# Changing a nanobody's interface with UPF0235 protein DCX07_04440

The starting design was a 115-residue nanobody that set all three of its binding loops (CDRs) against UPF0235 protein DCX07_04440 from Planctomycetota. All structures were computer models, and effects on binding were predicted from them rather than measured.

Target sequence: MRQQAGGVVVAVKAVPGASRDRVVGVLGDCLKIATSTAAEKGKANRALAAALADVLGVSPKSVELVSGPTSPRKEFLVTGLSADEARRRLTEA

Starting design: QLQLVESGGGLVQAGGSMRLSCAASRNIEDFATGWHRQAPGKQRELVAKIFYTLLMYADSVKGRFTISRDNTKNTVYLQMNSLKVEDTAVYYCAASNHDTKERYWGQGTQVTVSS

Computed backbone of the complex, before any changes:
């Protein structure tokens, strides 16, 4: 995860074939998110953003695709959240 | 449902080492898991957490404690080195699923560090 002014950039790798949208792995600083959404790329990107918002406990409005709209590796800007707080929320146990 | 059972606690001399284990009743790979502790008369505090390869430690234990997980055994570990008297507490295993919002606690295991 990469800190920026006003938020954090989160790298995401889309993984097909899940029965529901959820985080299924972490490799380095990249979250692997499985999606149940069909191959329509606009829907897949929205599903990934929503899953990321849910796991981080933020509004979907705070999550914006900033790189890789047609790539399996994407980047999302999460506004109003630091990299340290994002890590804390991802590990919340 | 998920059951968590801690083991490995006991009495240890200051400066010593101890390894705690937390056995889960089913697969916990997609859970965030970790250890908390509660000393007498104090609030329960975070010790360490793990979510896949993401790790987090309380400042008081950094460099001395190591959290790890073996998903093939559904087990979370806490390796505690260079133990201090102030590490004396009941240690609790916890697991949370971000997807279902479920949260589970173990019964705890006592760790006593004597000088």
């Amino acid at each position: 995860m990469r800190q920026q002014a006003g938020g954090v950039v989160v790298a995401v790798k889309a993984v097909p074939g899940a029965s529901r949208d959820r985080v299924v792995g972490v490799l380095g600083d990249c979250l692997k998110i499985a999606t149940s959404t069909a191959a329509e790329k606009g829907k897949a990107n929205r599903a990934l953003a929503a899953a990321l918002a849910d796991v981080l406990g933020v509004s979907p409005k705070s999550v914006e695709l900033v790189s890789g709209p047609t790539s399996p590796r994407k980047e999302f800007l999460v506004t109003g959240l630091s990299a340290d707080e994002a890590r804390r929320r991802l590990t919340e146990a | 449902q998920l059951q968590l059972v801690e083991s490995g606690g006991g009495l240890v001399q200051a400066g010593g080492s101890m390894r705690l284990s937390c056995a889960a009743s089913r697969n916990i790979e997609d859970f965030a898991t970790g250890w908390h502790r509660q000393a007498p008369g104090k609030q329960r505090e975070l010790v360490a957490k793990i979510f896949y390869t993401l790790l987090m430690y309380a400042d008081s234990v950094k460099g001395r404690f190591t959290i790890s997980r073996d998903n093939t055994k559904n087990t979370v570990y806490l390796q505690m080195n260079s133990l201090k008297v102030e590490d004396t507490a009941v240690y609790y295993c916890a697991a949370s699923n971000h997807d279902t919002k479920e949260r589970y606690w173990g019964q705890g295991t006592q760790v006593t560090v004597s000088s």

Residues are numbered sequentially along each chain, not by an antibody scheme. The binder's CDR2 laid Phe51, Tyr52 and Leu54 across a largely nonpolar target surface, formed by the strand from Val23 to Val26 and by helical Leu90 and Thr91. His98 of CDR3 also reached Leu90. Around this patch, the binder formed salt bridges with the target's Arg20, Arg22, Asp54 and Glu92. Each round began from the best design so far.

## Round 1: tyrosine 52 to asparagine

The binder's Tyr52 lay along target Val24, Gly25 and Val26, hydrogen-bonding to the Val24 backbone. The asparagine variant's predicted affinity was lower than that of the starting design. It had no reliable pose, perhaps because a small amide could not cover the strand as a ring did.

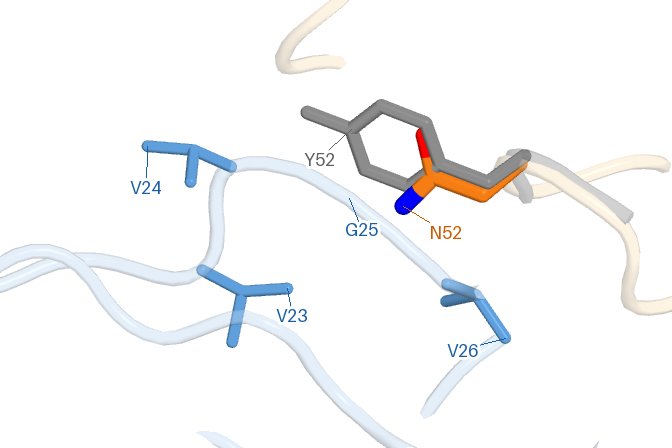
Tyrosine 52 to asparagine, laid onto the earlier pose near target Val23 to Val26, with the old side chain gray, the new one orange and target residues blue. Here and below, any dashes link polar atoms that lie close in one sampled model; the text counts only contacts that most of the models share.

## Round 2: tyrosine 52 to isoleucine

Isoleucine replaced the same strand-covering tyrosine. With this change, predicted binding went down. The binder's placement was again uncertain, suggesting that nonpolar character alone could not replace a flat ring.

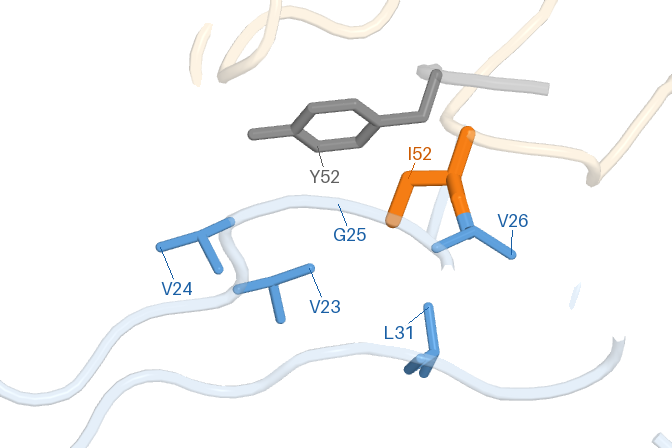
Tyrosine 52 to isoleucine, beside target Val23 to Val26 and Leu31.

## Round 3: histidine 98 to valine

The binder's His98 touched target Val55 and Leu90 and hydrogen-bonded to the Leu90 backbone. The takeaway for valine was that modelled binding deteriorated. No dependable pose emerged, possibly because valine is shorter and its side chain cannot form hydrogen bonds.

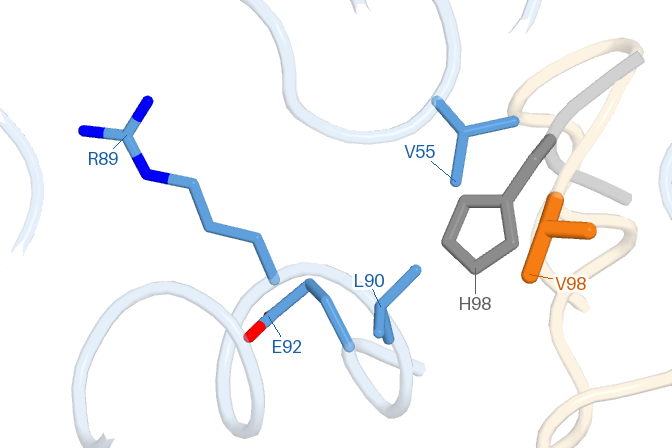
Histidine 98 to valine, with target Val55, Arg89, Leu90 and Glu92.

## Round 4: lysine 49 to leucine

The binder's Lys49 ran along target Thr91 to Ala93, pairing with Glu92 and hydrogen-bonding to the Arg88 backbone. Bearing leucine, the binder was predicted to bind less strongly. Its contacts could not be established, but losing both charge and a hydrogen-bond donor was a plausible cause.

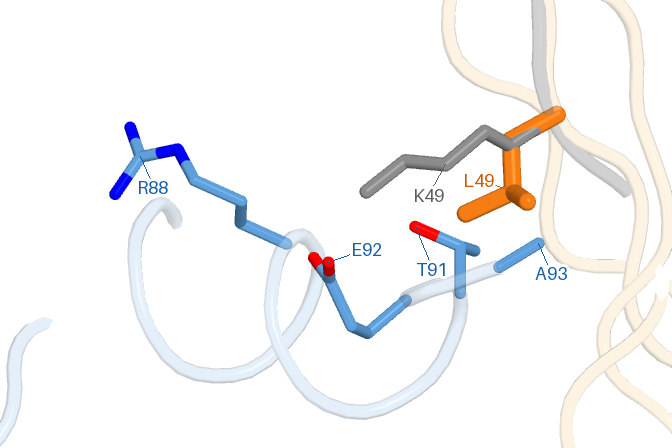
Lysine 49 to leucine, laid onto the earlier pose near target Arg88 and Thr91 to Ala93.

## Round 5: phenylalanine 51 to leucine and leucine 54 to isoleucine

The binder's Phe51 nestled among target Val23, Leu90 and Thr91, while its Leu54 met Val26 and Leu90. With both changes, the modelled association seemed to deteriorate. The pose was unresolved. Both side chains remained nonpolar, so shape probably mattered, though neither change could be singled out.

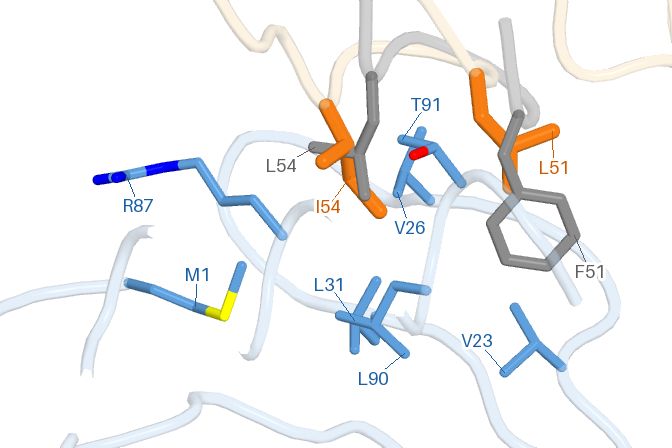
Phenylalanine 51 to leucine and leucine 54 to isoleucine, near target Val23, Val26, Leu90 and Thr91.

## Round 6: threonine 53 to leucine and serine 96 to glutamate

The binder's Thr53 only grazed target Val26 and Gly28, as its Ser96 did Glu92 and Ala93. The predicted interaction suffered, and the variant lacked a trustworthy pose. Glutamate may have repelled Glu92, or leucine may have fitted poorly.

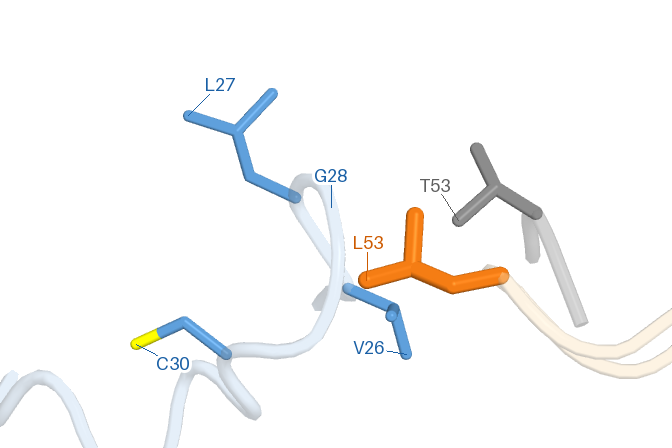
Threonine 53 to leucine, laid onto the earlier pose near target Val26 to Gly28 and Cys30.

## Round 7: phenylalanine 51 to isoleucine

The binder's Phe51, lying between target Val23, Leu90 and Thr91, was now changed alone. The isoleucine variant's computed affinity was lower. It could not be placed reliably, and a branched side chain probably spanned the gap between strand and helix less well than a ring.

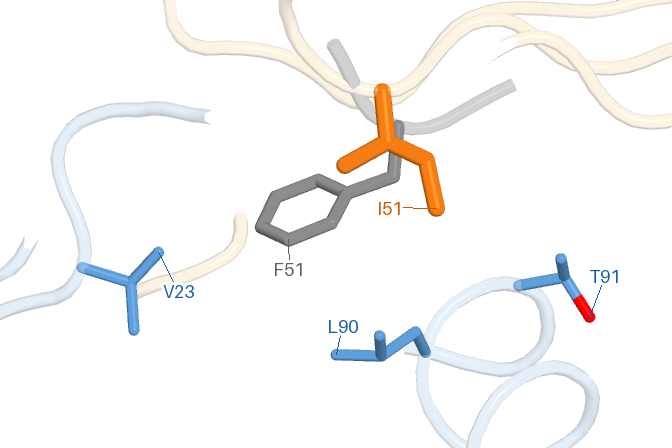
Phenylalanine 51 to isoleucine, with target Val23, Leu90 and Thr91.

## Round 8: aspartate 30 to tyrosine

Asp30 in the binder's CDR1 formed a salt bridge with target Arg22. When tyrosine replaced it, predicted binding went up sharply, and the change was carried forward.

Tyr30 rested against target Arg22 and Val24. Elsewhere, binder Met56 gained contact with Arg87, and binder Lys101 gained a hydrogen bond to the target's Asp54 backbone. Arginine offers a broad surface as well as a charge, and covering it together with a valine was probably worth more than the ion pair.

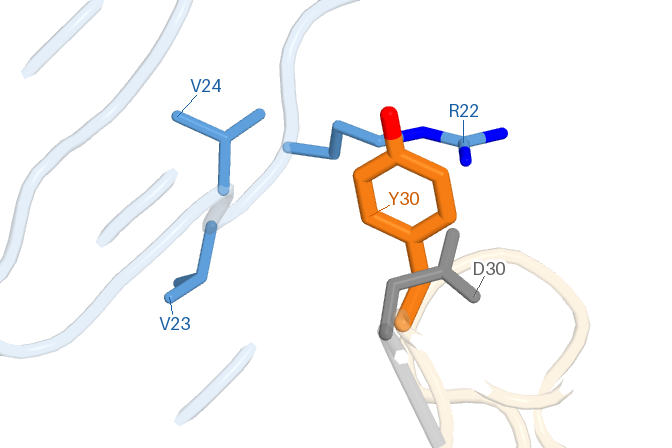
Aspartate 30 to tyrosine, with target Arg22, Val23 and Val24.

## Round 9: histidine 98 to leucine and lysine 101 to glycine

The binder's His98 met target Val55 and Leu90, while its Lys101 held target Asp54 by a salt bridge and a hydrogen bond to the backbone. The prediction was a steep deterioration from the Tyr30 design. No clear pose remained. Both changes removed polar groups, and either could have been responsible.

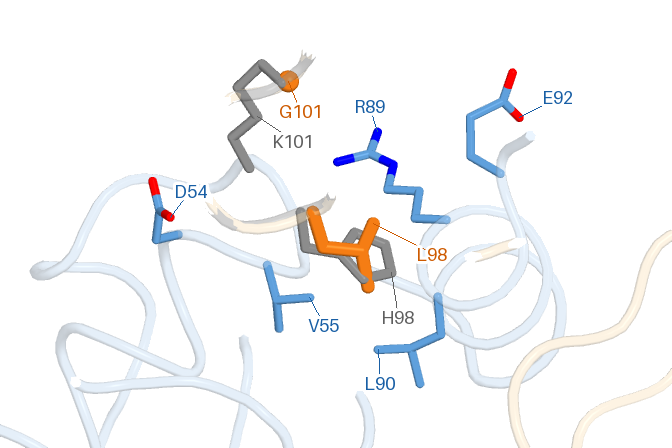
Histidine 98 to leucine and lysine 101 to glycine, laid onto the earlier pose near target Asp54, Val55 and Leu90.

## Round 10: threonine 53 to valine

The binder's Thr53 lightly brushed target Val26 and Gly28. Bearing valine, the binder was expected to bind far less strongly. Val53 made firmer contact with Val26, so the contacts did not explain the loss. Since these side chains are similar in shape, the threonine hydroxyl may have mattered.

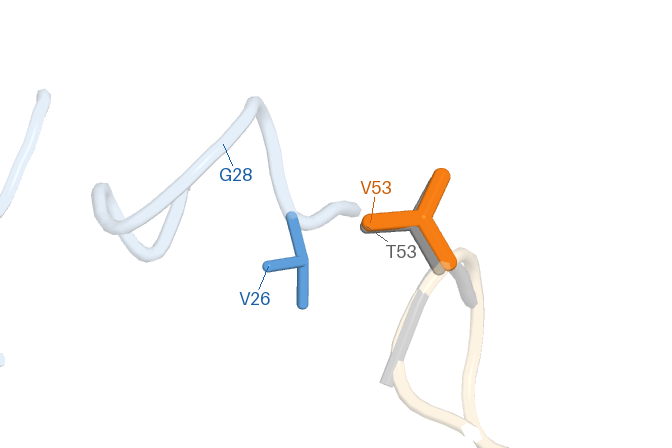
Threonine 53 to valine, with target Val26 and Gly28.

## Round 11: histidine 98 to phenylalanine

Phenylalanine replaced the binder's histidine beside target Val55 and Leu90. With it, the modelled association seemed to deteriorate greatly, and the pose was uncertain. A ring alone was apparently insufficient: like valine and leucine, phenylalanine lacks a side-chain group that could bond to the Leu90 backbone.

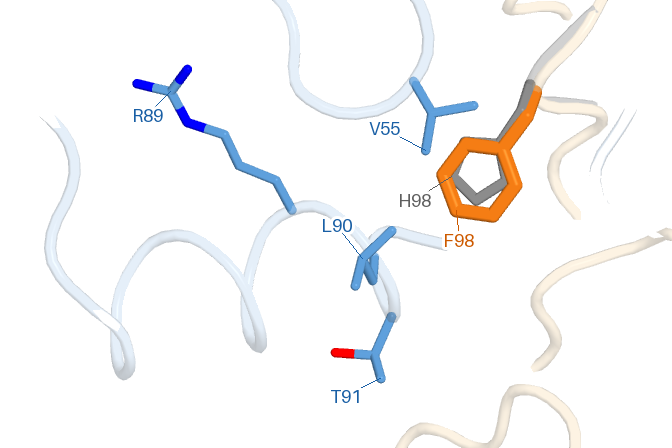
Histidine 98 to phenylalanine, with target Val55 and Arg89 to Thr91.

## Round 12: phenylalanine 51 to serine and tyrosine 52 to alanine

Together these binder rings covered target Val23 to Val26, Leu90 and Thr91. The computed interaction suffered badly. No convincing pose was found, probably because such small side chains left much of the nonpolar patch uncovered.

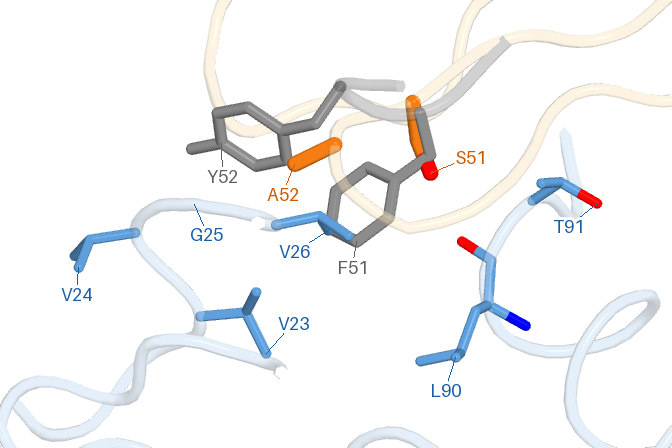
Phenylalanine 51 to serine and tyrosine 52 to alanine, laid onto the earlier pose near target Val23 to Val26, Leu90 and Thr91.

## Round 13: lysine 49 to arginine and tyrosine 52 to phenylalanine

The binder's Lys49 paired with target Glu92 and hydrogen-bonded to Thr91 and the Arg88 backbone, while its Tyr52 covered Val24 to Val26. The variant's predicted affinity was higher than that of the best design so far, and both changes were kept.

Arg49 still touched Thr91 and paired with Glu92, and Phe52 still covered the strand, but their predecessors' hydrogen bonds were gone. Binder Met56 also lost contact with Arg87, and binder Arg103 lost its salt bridge with Glu92. These contacts did not explain the gain, and neither change was tested alone, but the tyrosine hydroxyl appeared dispensable.

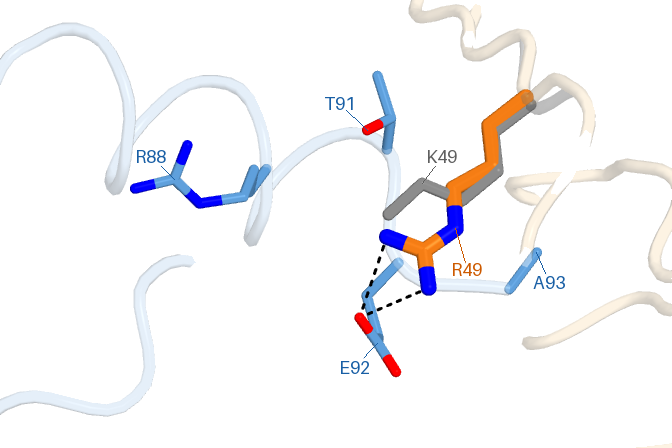
Lysine 49 to arginine, with target Arg88 and Thr91 to Ala93.

## Round 14: serine 96 to tryptophan

The binder's Ser96 scarcely reached target Glu92 and Ala93. When tryptophan replaced it, predicted binding went up, and this change was also kept.

Trp96 leaned against Glu92. Binder Arg103 regained its salt bridge with that residue, while binder Arg49 gained a hydrogen bond to the Ala93 backbone. The large ring probably filled spare room and steadied the end of the target chain.

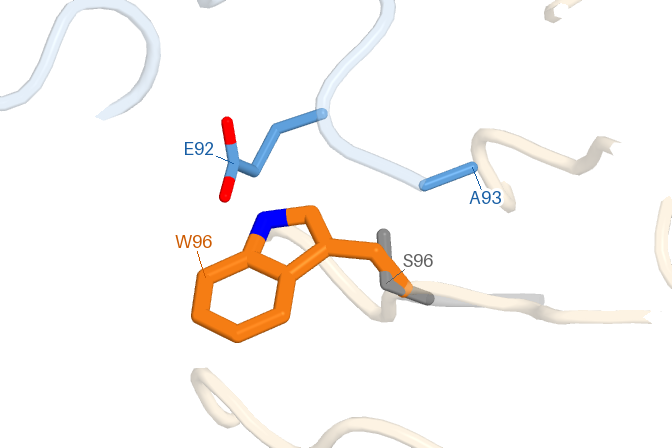
Serine 96 to tryptophan, with target Glu92 and Ala93.

## Round 15: asparagine 97 to aspartate

The binder's Asn97 had no consistent contact with the target. The takeaway for aspartate was that modelled binding held about steady. Asp97 found no lasting partner either, which probably explained the tolerance. Asparagine was retained.

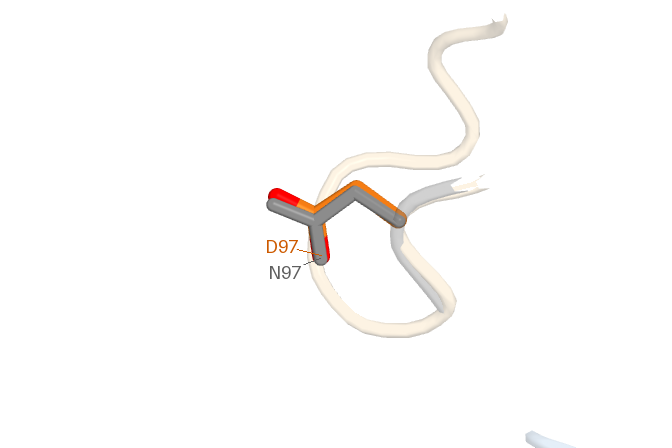
Asparagine 97 to aspartate, with no target residue close enough to draw.

## Round 16: lysine 101 to tyrosine

The binder's Lys101 engaged both the charge and the backbone of target Asp54. Bearing tyrosine, the binder was predicted to bind far less strongly. Tyr101 still touched Asp54 and hydrogen-bonded to it, pointing to the lost salt bridge as the likely cause.

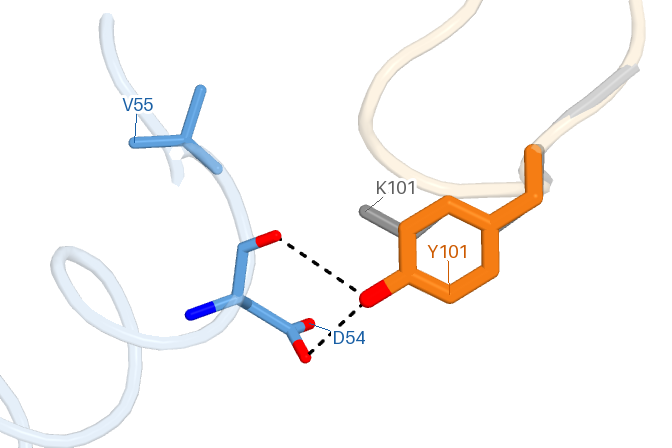
Lysine 101 to tyrosine, with target Asp54 and Val55.

## Round 17: aspartate 99 to glutamate

The binder's Asp99 formed salt bridges with target Arg20 and Arg22. With glutamate, the computed association seemed to hold. Glu99 kept those bridges and lay against Arg22, suggesting that the flexible arginines accommodated either length of acid. Aspartate stayed.

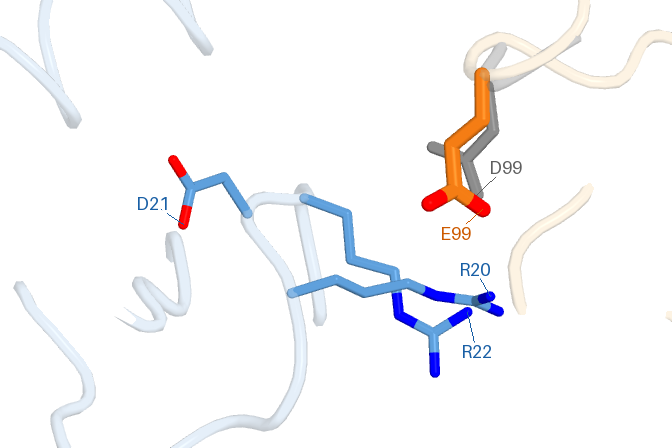
Aspartate 99 to glutamate, with target Arg20, Asp21 and Arg22.

## Round 18: arginine 49 to serine and phenylalanine 51 to asparagine

The binder's Arg49 followed target Thr91 to Ala93 and bonded to the Arg88 and Ala93 backbones, while its Phe51 met Val23, Leu90 and Thr91. The predicted interaction suffered.

Ser49 hydrogen-bonded to the Thr91 and Ala93 backbones, and Asn51 to that of Leu90. Binder Leu46, Leu54 and Met56 gained contacts, but binder Ala32 lost Thr91, Trp96 lost Glu92, and His98 lost its hydrogen bond. The new polar bonds apparently could not make up for the lost packing, though the two changes were not separated.

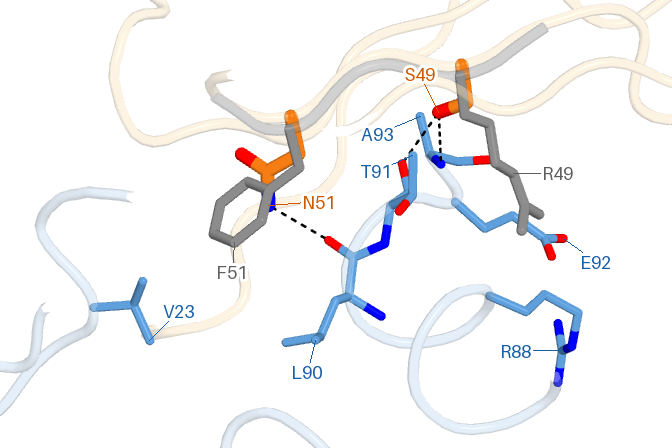
Arginine 49 to serine and phenylalanine 51 to asparagine, near target Val23, Arg88 and Leu90 to Ala93.

## Round 19: glycine 34 to lysine and arginine 49 to lysine

The binder's Gly34 just reached target Ala93, whose backbone its Arg49 held along with that of Arg88. The variant's predicted affinity was far lower than that of the best design so far.

Lys34 only skimmed Glu92 and Ala93. Lys49 bonded to Arg88 and Thr91 but no longer met Glu92 or Ala93, and binder His36 lost its hydrogen bond to Ala93. Despite added contacts from binder Met56 and Asp99, a looser hold on the target's chain end was a plausible cause, to which either change could have contributed.

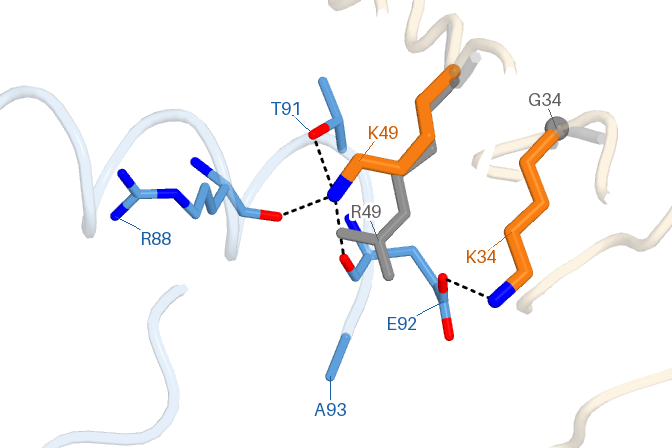
Glycine 34 to lysine and arginine 49 to lysine, near target Arg88 and Thr91 to Ala93.

## The final design

The best design combined aspartate 30 to tyrosine, lysine 49 to arginine, tyrosine 52 to phenylalanine and serine 96 to tryptophan. It was predicted to bind far better than the start, with a confidently modelled interface.

Final sequence: QLQLVESGGGLVQAGGSMRLSCAASRNIEYFATGWHRQAPGKQRELVARIFFTLLMYADSVKGRFTISRDNTKNTVYLQMNSLKVEDTAVYYCAAWNHDTKERYWGQGTQVTVSS

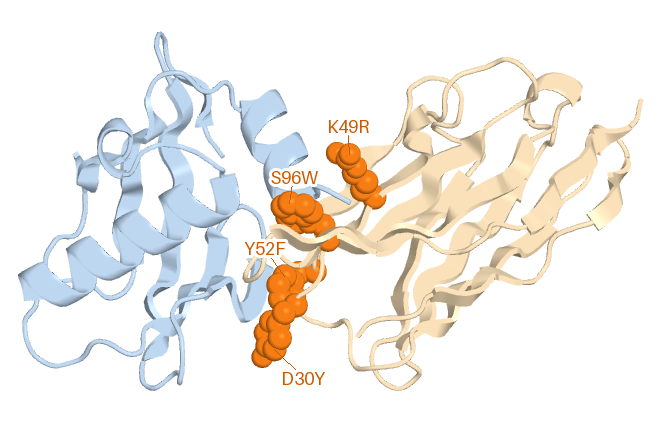
The final complex, with the target pale blue, the binder pale orange and side chains that differ from the start as orange spheres.

## What this target wants from a binder

The predictions favored aromatic coverage: binder Phe51 between the target's strand and helix, a ring at 52 along the strand, Tyr30 over Arg22 and Val24, and Trp96 beside Glu92.

Around those rings they favored specific polar partners. These were a long, positive side chain at binder position 49 along the target's chain end, His98 at the Leu90 backbone, and Lys101 opposite target Asp54. Binder Thr53, which hydrogen-bonded to the Val26 backbone in the final model, was also preferred. Either acid served at 99, facing target Arg20 and Arg22, and position 97 tolerated aspartate.

The predictions argued against nonaromatic residues at binder positions 51 and 52, nonpolar replacements at 53 and 98, and removing the positive charge at 49 or 101.